The target is a YCII-related domain-containing protein from Hyphomicrobiales, possibly one domain of a longer chain. The binding site comprises a helix near its C terminus, a neighbouring stretch of β-sheet and a few loop residues.

Target sequence: MITYFVVQSFTLGSRGAFIADDPVPATGAEHARRLAEKLAANKAGVIAFSRSGDQATGEFEDATVLFISGDLPTEVEEAIAA

The starting binder is a nanobody (VHH): QVQLQQSGGGLVQAGGSLRLSCAASGRTSGIFNMGWFRQAPGKEREFVGGIRLRSGSTTYADSVRGRFTISRDDAKATVYLQMNSLKPEDTAVYYCATRELDFSPGGIRFTPIWGQGTQVTVSS

Predicted complex (target, then binder):
Amino acid sequence: MITYFVVQSFTLGSRGAFIADDPVPATGAEHARRLAEKLAANKAGVIAFSRSGDQATGEFEDATVLFISGDLPTEVEEAIAA
Amino acid sequence: QVQLQQSGGGLVQAGGSLRLSCAASGRTSGIFNMGWFRQAPGKEREFVGGIRLRSGSTTYADSVRGRFTISRDDAKATVYLQMNSLKPEDTAVYYCATRELDFSPGGIRFTPIWGQGTQVTVSS
Repeated sequence: MITYFVVQSFTLGSRGAFIADDPVPATGAEHARRLAEKLAANKAGVIAFSRSGDQATGEFEDATVLFISGDLPTEVEEAIAA
Repeated sequence: QVQLQQSGGGLVQAGGSLRLSCAASGRTSGIFNMGWFRQAPGKEREFVGGIRLRSGSTTYADSVRGRFTISRDDAKATVYLQMNSLKPEDTAVYYCATRELDFSPGGIRFTPIWGQGTQVTVSS
């Protein structure tokens, strides 16, 4: 069983479309939340998430949302509404 | 991976109706929207309408609003495009499409998935 933590931010392009920034891996949930909070000041949207799974089987659980700020692509909004 | 299988289409007289189907299979838990697009000969592909798969909310291009309706059958993982009051200018190849999402260690990955396309021809 492993867990990974990722911060994904988005910037608005000149045409208003979301541009996914390079993702930032984090070492834990608190680190991910703090990093996401810092990024939120200058980004259109930010999401921090974790995901746990079994490396041996490749089976992973649905992502756990750790932090959200701003606006996200519609598919992402729909995915996390569950 | 998600796969999209289209069905329906064909030749119809102006004023007629057709219903297109788009059946999703595979990792359907990874899709959250479905869109319909069309491409007429010599023209760029254009958005027709879309549906949010969780809420059921729909949107439509101005050129089809009031004539086309998107719906879905949750049990069959299928989205429909009901086309009424068809006009010759609706003649095109129609595609359903989505983006499969993956919350990966390398960030959120968006993978475009397209149906195979189906011809709709509206004669006067």

Numbering runs sequentially along each chain, not by an antibody scheme. Every structure and outcome here is computed, not measured.

The target's helix spans Thr74 to Ile80 and carries three glutamates, Glu75, Glu77 and Glu78. Its strands present Tyr4, Gln8, Phe10, Phe49 and Arg51. At the start, the binder's CDR1 and CDR2 loops meet the helix, while CDR3 reaches across both helix and sheet.

## Positions 53 and 55

The first mutant makes two CDR2 swaps, L53Y and S55T. Leu53 only grazes the target's Glu78, while Ser55 hydrogen-bonds to it through its backbone. Would you expect binding to be kept, gained or lost?

It is predicted to lose binding. Tyr53 remains peripheral, Thr55 makes no lasting contact, and the binder's Phe110 leaves the target's Phe10 and Pro73. Threonine's branch may fit poorly here, though either swap could be responsible.

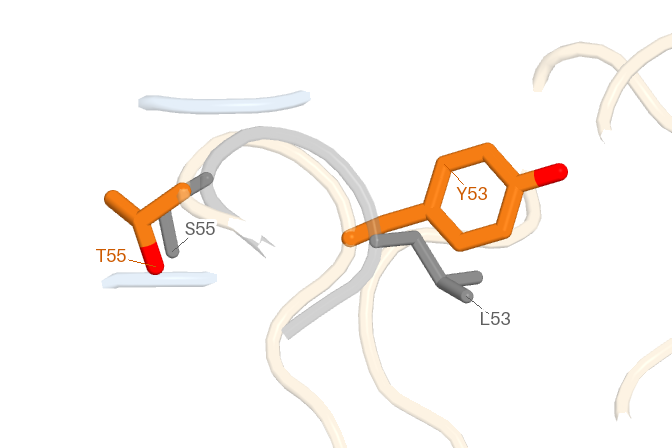
S55T and L53Y, with the old binder laid onto the new pose and no target residue near enough to draw; close-ups show old side chains gray, new ones orange and target residues blue. Here and below, any dashes link polar atoms that lie close in one sampled model; only those that persist from model to model count as bonds in the text.

## Positions 33 and 108

N33S shortens a CDR1 residue resting on the target's Glu75. I108W enlarges a CDR3 residue lying against the target's Gln8, Phe49 and Val76. Is the pair neutral for binding?

No, it is predicted to be very detrimental, and no reliable complex emerges. Tryptophan may be too bulky between sheet and helix, but the loss of Asn33 could also matter.

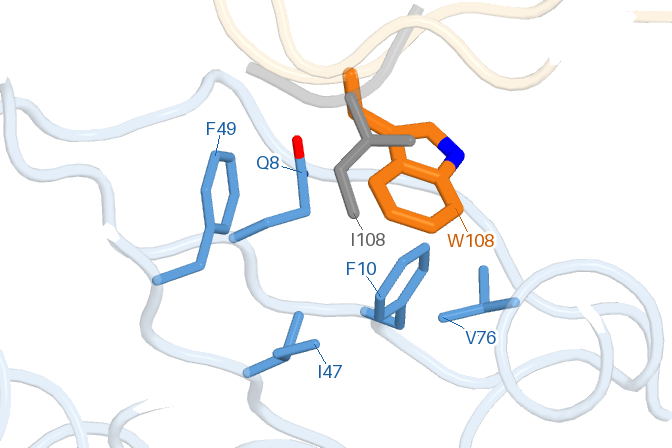
I108W beside the target's Gln8, Phe10, Ile47, Phe49 and Val76.

## Positions 32, 52, 103 and 104

This mutant combines F32Y, R52D, F103M and S104E. Phe32 and Arg52 lean on the target's helix, and Ser104 skims its sheet. Phe103 nestles against the target's Phe49, Ala63 and Ala79, with backbone hydrogen bonds to Tyr4 and Arg51. True or false: these swaps would favor binding.

False; predicted binding is far worse, with no trustworthy pose. Plausibly the acidic helix repels Asp52, and methionine fills the space less well than a ring.

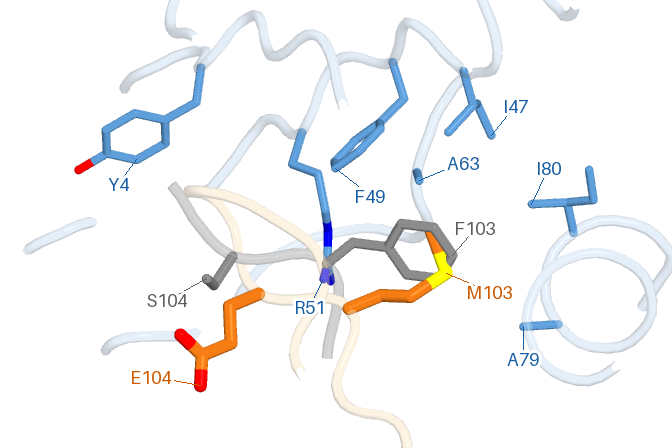
F103M and S104E near the target's Tyr4, Phe49, Arg51 and Ala63.

## Positions 53 and 54

L53N and R54M both alter CDR2. Leu53 is marginal, whereas Arg54 lies against the target's Glu78 and bonds to it through its backbone. Do they improve binding?

No, modelled binding becomes much worse. Both new residues contact Glu78, but the binder's Arg52 lets go of the helix and its Phe110 loses the target's Phe10. The loop may have shifted at its neighbour's expense.

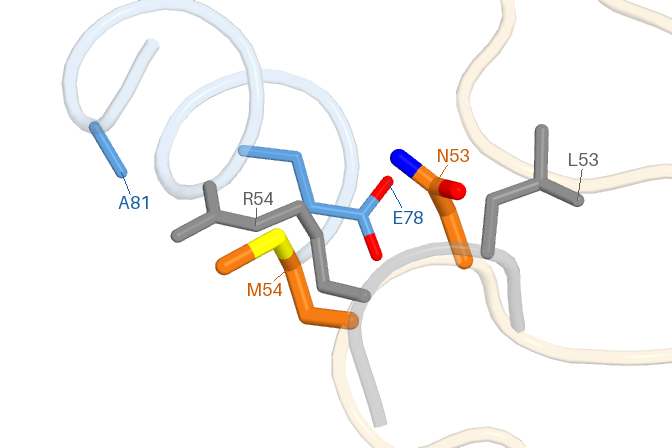
R54M and L53N by the target's Glu78 and Ala81, with the old binder laid onto the new pose.

## Positions 32, 54, 106 and 108

Next come F32Y, R54L, G106R and I108L. On the target, Phe32 covers Glu78 and Ala79, Arg54 meets Glu78, Gly106 brushes Pro23, and Ile108 touches Gln8, Phe49 and Val76. What do you expect of binding?

It is predicted to gain, and this becomes the best design so far. Leu108 additionally reaches the target's Phe10, and Leu54 its Ala82, while Tyr32 and Arg106 keep their predecessors' contacts. The binder's Arg52 gains a salt bridge to Glu77, and its Arg99 and Phe110 settle against Glu75. A snugger overall fit seems likely, though no single swap can take the credit.

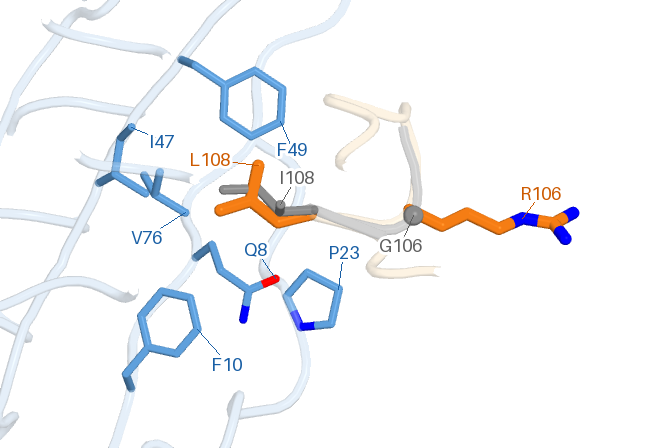
I108L and G106R with the target's Gln8, Phe10, Pro23, Phe49 and Val76.

## Positions 32 and 33

Y32V and N33F change CDR1, where Tyr32 covers the target's Glu78 and Ala79, and Asn33 its Glu75. Is this a neutral change?

No, it is computed to be strongly detrimental. Val32 keeps both contacts, but Phe33 finds no stable partner and the binder's Arg52 loses the helix. A large nonpolar ring may be ill suited beside these glutamates.

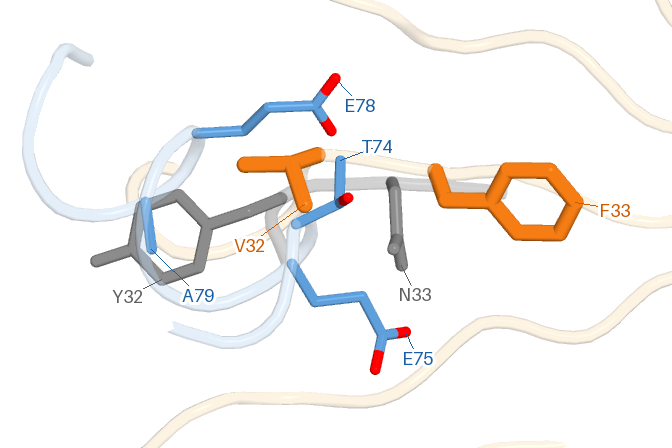
Y32V and N33F facing the target's Thr74, Glu75, Glu78 and Ala79.

## Positions 101 and 106

L101S replaces a CDR3 leucine that sits on the target's Glu75 and Val76. R106K replaces an arginine at the fringe of the target's Pro23. True or false: binding would benefit.

False; it is expected to suffer greatly. Ser101 merely grazes the target's Ala79, and the binder's Asn33, Arg52 and Leu54 each lose a link to the helix. Since Lys106 stays peripheral, the missing leucine is the likelier cause.

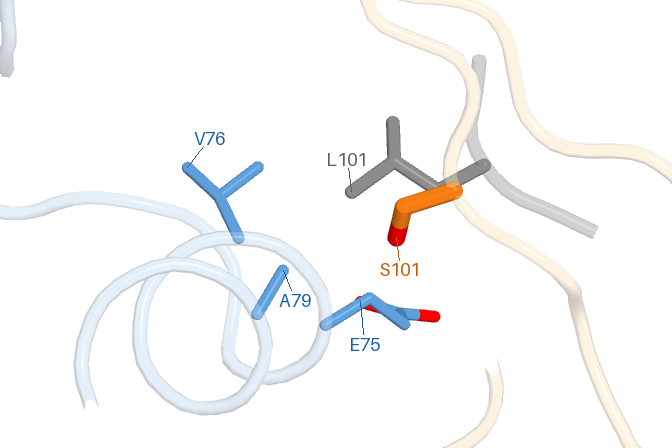
L101S beside the target's Glu75, Val76 and Ala79.

## Positions 32 and 54

Y32K and L54R add positive charge. Tyr32 touches the target's Glu78 and Ala79, and Leu54 its Glu78 and Ala82. Does the pair strengthen binding?

No, predicted binding falls sharply. Lys32 keeps only Glu78, Arg54 has no settled contact, and the binder's Arg52 loses its bridge to Glu77, although its Arg27 gains one to the target's Asp62. Opposite charge alone apparently cannot replace a good fit.

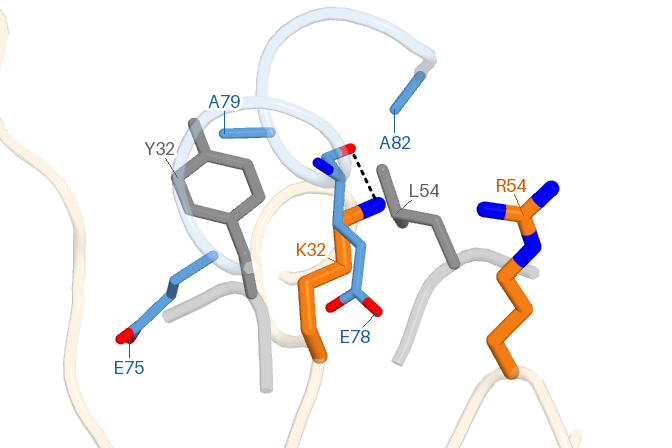
Y32K and L54R near the target's Glu75, Glu78, Ala79 and Ala82.

## Positions 103 and 106

F103R replaces the ring lodged among the target's Phe49, Ala63 and Ala79, and R106L changes the residue skimming its Pro23. Is binding likely to hold, rise or fall?

It is predicted to fall steeply, with no dependable pose. Arginine at 103 would bring charge into a mostly nonpolar pocket beside the target's own Arg51, which is the likelier problem.

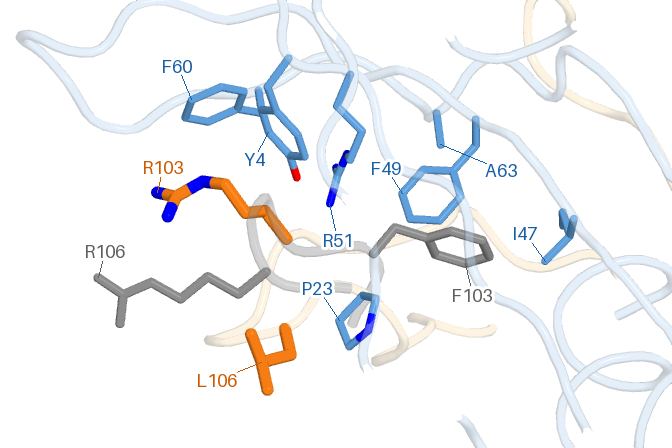
F103R and R106L with the target's Pro23, Phe49, Arg51 and Ala63.

## Positions 32 and 55

Y32F removes the hydroxyl from the ring over the target's Glu78 and Ala79. S55I enlarges the serine whose backbone bonds to Glu78. Are these swaps neutral?

No, they are predicted to be detrimental. Phe32 keeps the ring's contacts, but Ile55 loses the hydrogen bond, and the binder's Arg52 loses its bridge to Glu77. As with threonine, a branched side chain at 55 may be the obstacle.

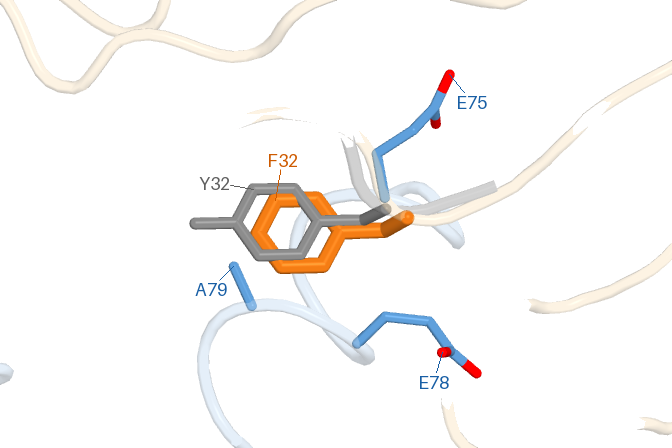
Y32F against the target's Glu75, Glu78 and Ala79.

## Positions 54 and 102

L54R returns, now with D102E. Leu54 touches the target's Glu78 and Ala82, and Asp102 in CDR3 forms a salt bridge with the target's Arg51. True or false: this pair would favor binding.

True, by prediction, and both swaps enter the best design so far. Glu102 gives up the salt bridge, but Arg54 hydrogen-bonds to the target's backbone at Glu78, Ala79 and Ala81, and the binder's Tyr32 gains Glu75. Arginine suits the exposed carbonyls at a helix's end, which may explain the gain. Its poor showing alongside Lys32 suggests that this depends on its surroundings.

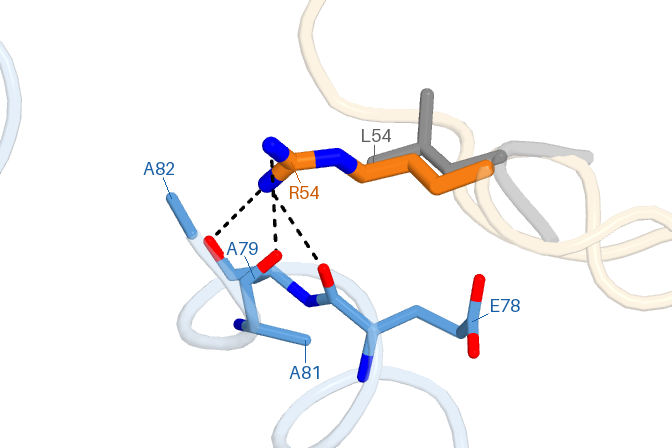
L54R with the target's Glu78, Ala79, Ala81 and Ala82.

## Positions 33 and 108

N33Y and L108F introduce two rings. Asn33 now hydrogen-bonds to the target's Thr74 and touches Glu75, while Leu108 contacts the target's Gln8, Phe10, Phe49 and Val76. Do they improve binding?

No, computed binding is worse. Tyr33 touches Thr74 without the hydrogen bond, Phe108 trades Phe10 for the target's Ile47, and the binder's Tyr32 and Phe110 lose Glu75. The extra bulk may push the loops off the helix.

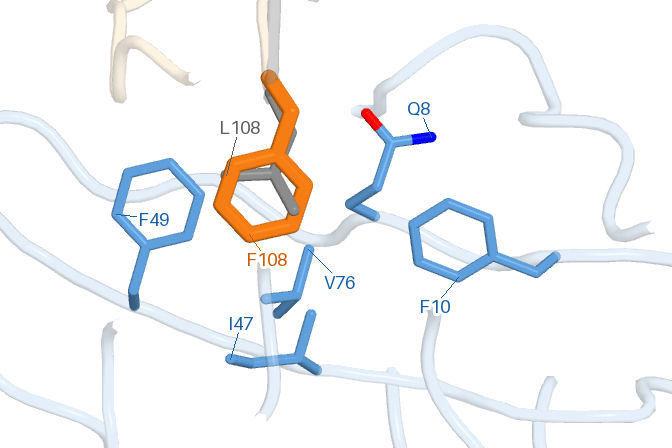
L108F among the target's Gln8, Phe10, Ile47, Phe49 and Val76.

## Positions 32, 52, 55 and 103

Y32M, R52A, S55H and F103E arrive together. Tyr32 and Ser55 contact the target's helix, Arg52 forms salt bridges with its Glu77 and Glu78, and Phe103 fills the pocket by its Phe49. Will binding be kept, gained or lost?

A large loss is predicted, and no convincing pose appears. Alanine cannot make those bridges, and burying glutamate is costly, so several causes are plausible.

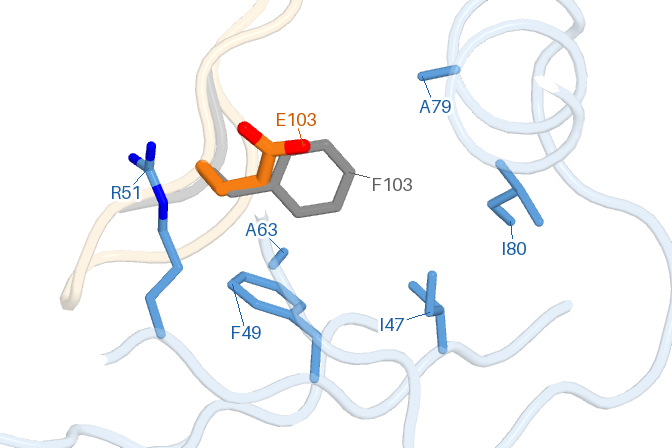
F103E near the target's Phe49, Arg51, Ala63 and Ala79.

## Positions 103 and 105

F103A and P105G trim CDR3, where Phe103 occupies the pocket and Pro105 rests on the target's Tyr4. Is the trimming neutral?

No, it is predicted to be severely detrimental, leaving no credible complex. Alanine probably leaves the pocket empty, and glycine may loosen a loop that proline stiffened.

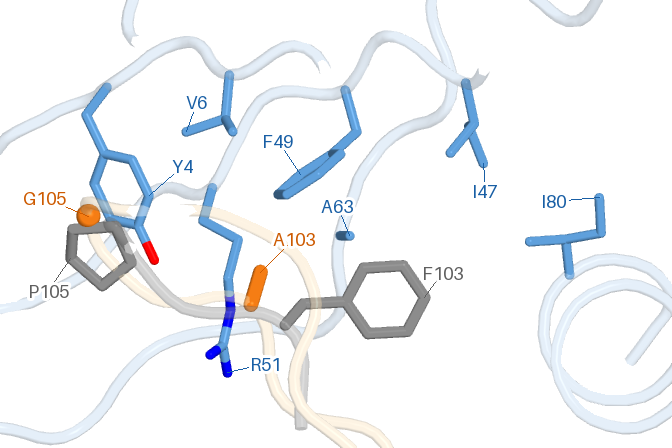
F103A and P105G by the target's Tyr4, Phe49, Arg51 and Ala63.

## Positions 55 and 108

S55A and L108A shrink residues whose backbones bond to the target's Glu78 and Gln8, respectively. Leu108 also lies against the target's Phe10, Phe49 and Val76. True or false: the pair would favor binding.

False; predicted binding is about unchanged, and the swaps are not kept. Both backbone bonds survive, although Ala108 loses the side-chain contacts, and the binder's Asn33 gains a hydrogen bond to Glu75. The backbone may matter most at these positions.

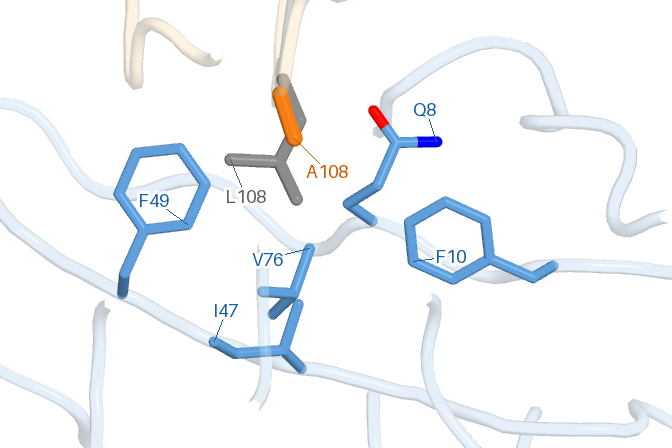
L108A beside the target's Gln8, Phe10, Phe49 and Val76.

## Positions 53, 55, 103 and 108

This mutant carries L53M, S55T, F103L and L108Q. Leu53 and Ser55 lie by the target's Glu78, while Phe103 and Leu108 both touch its Phe49. Does binding improve?

No, it is predicted to be far worse, with no reliable placement. Leucine may not replace the ring at 103, though branching at 55 and polarity at 108 are also suspects.

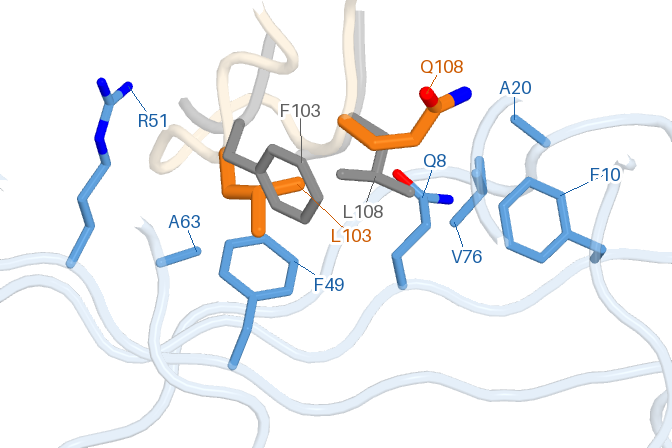
F103L and L108Q with the target's Gln8, Phe10, Phe49, Ala63 and Val76.

## Positions 105 and 108

P105F replaces the proline on the target's Tyr4, and L108I reshapes the side chain touching its Phe10, Phe49 and Val76. Which way would you expect binding to go?

It is predicted to weaken. Phe105 gains a backbone bond to Tyr4, but the binder's Phe103 loses its own, and Ile108 misses Phe10. Since even alanine seems tolerated at 108, losing proline's constraint is the likelier cause.

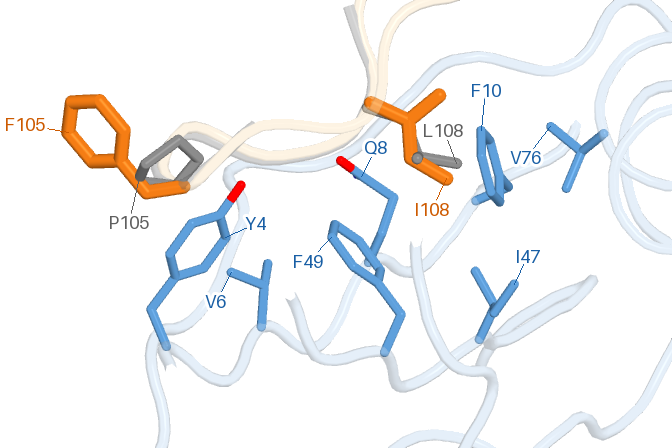
L108I and P105F near the target's Tyr4, Gln8, Phe10 and Phe49.

## Positions 54 and 110

R54E reverses the charge at the end of the target's helix. F110Y adds a hydroxyl to the CDR3 ring touching the target's Phe10, Pro73, Glu75 and Val76. Is this neutral?

No, it is computed to be highly detrimental. Glu54 hardly reaches Glu78, probably through repulsion. Tyr110 hydrogen-bonds to Glu75 but abandons its nonpolar partners, and the binder's Arg52 loses its bridge to Glu77.

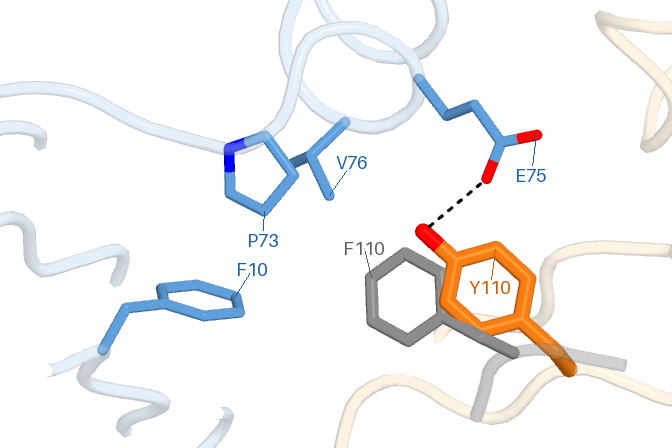
F110Y with the target's Phe10, Pro73, Glu75 and Val76.

## What the target wants

The best design overall differs from the start by F32Y, D102E, G106R and I108L, with Arg54 swapped out and later restored. It has a confidently modelled interface and is predicted to bind better than the start.

Final sequence: QVQLQQSGGGLVQAGGSLRLSCAASGRTSGIYNMGWFRQAPGKEREFVGGIRLRSGSTTYADSVRGRFTISRDDAKATVYLQMNSLKPEDTAVYYCATRELEFSPRGLRFTPIWGQGTQVTVSS

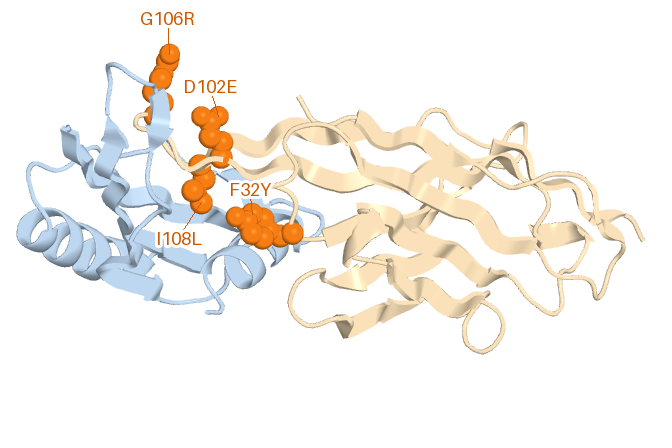
The whole final complex, with the target pale blue, the binder pale orange and side chains that differ from the start as orange spheres.

Because swaps always come in groups, the lessons for single positions are inferences. Along the target's acidic helix, the predictions favor binder arginines: Arg52 for Glu77 and Glu78, Arg99 for Glu75, and Arg54 for the helix's end, where leucine also serves. They favor an aromatic ring at binder position 32, asparagine at 33 and a small, unbranched residue at 55.

In CDR3, they favor nonpolar side chains: Leu101 on the target's Val76, Pro105 on Tyr4, Phe110 by Phe10 and Pro73, and especially Phe103 in the pocket by Phe49. Every mutant lacking Phe103 fails to give a reliable pose. Position 108 bonds to the target's Gln8 through its backbone and accepts leucine or alanine, while the salt bridge from 102 appears dispensable.

The predictions argue against acids at binder positions 52 and 54, large rings at 33 and 108, branching at 55, and polar replacements at 101, 103 and 110.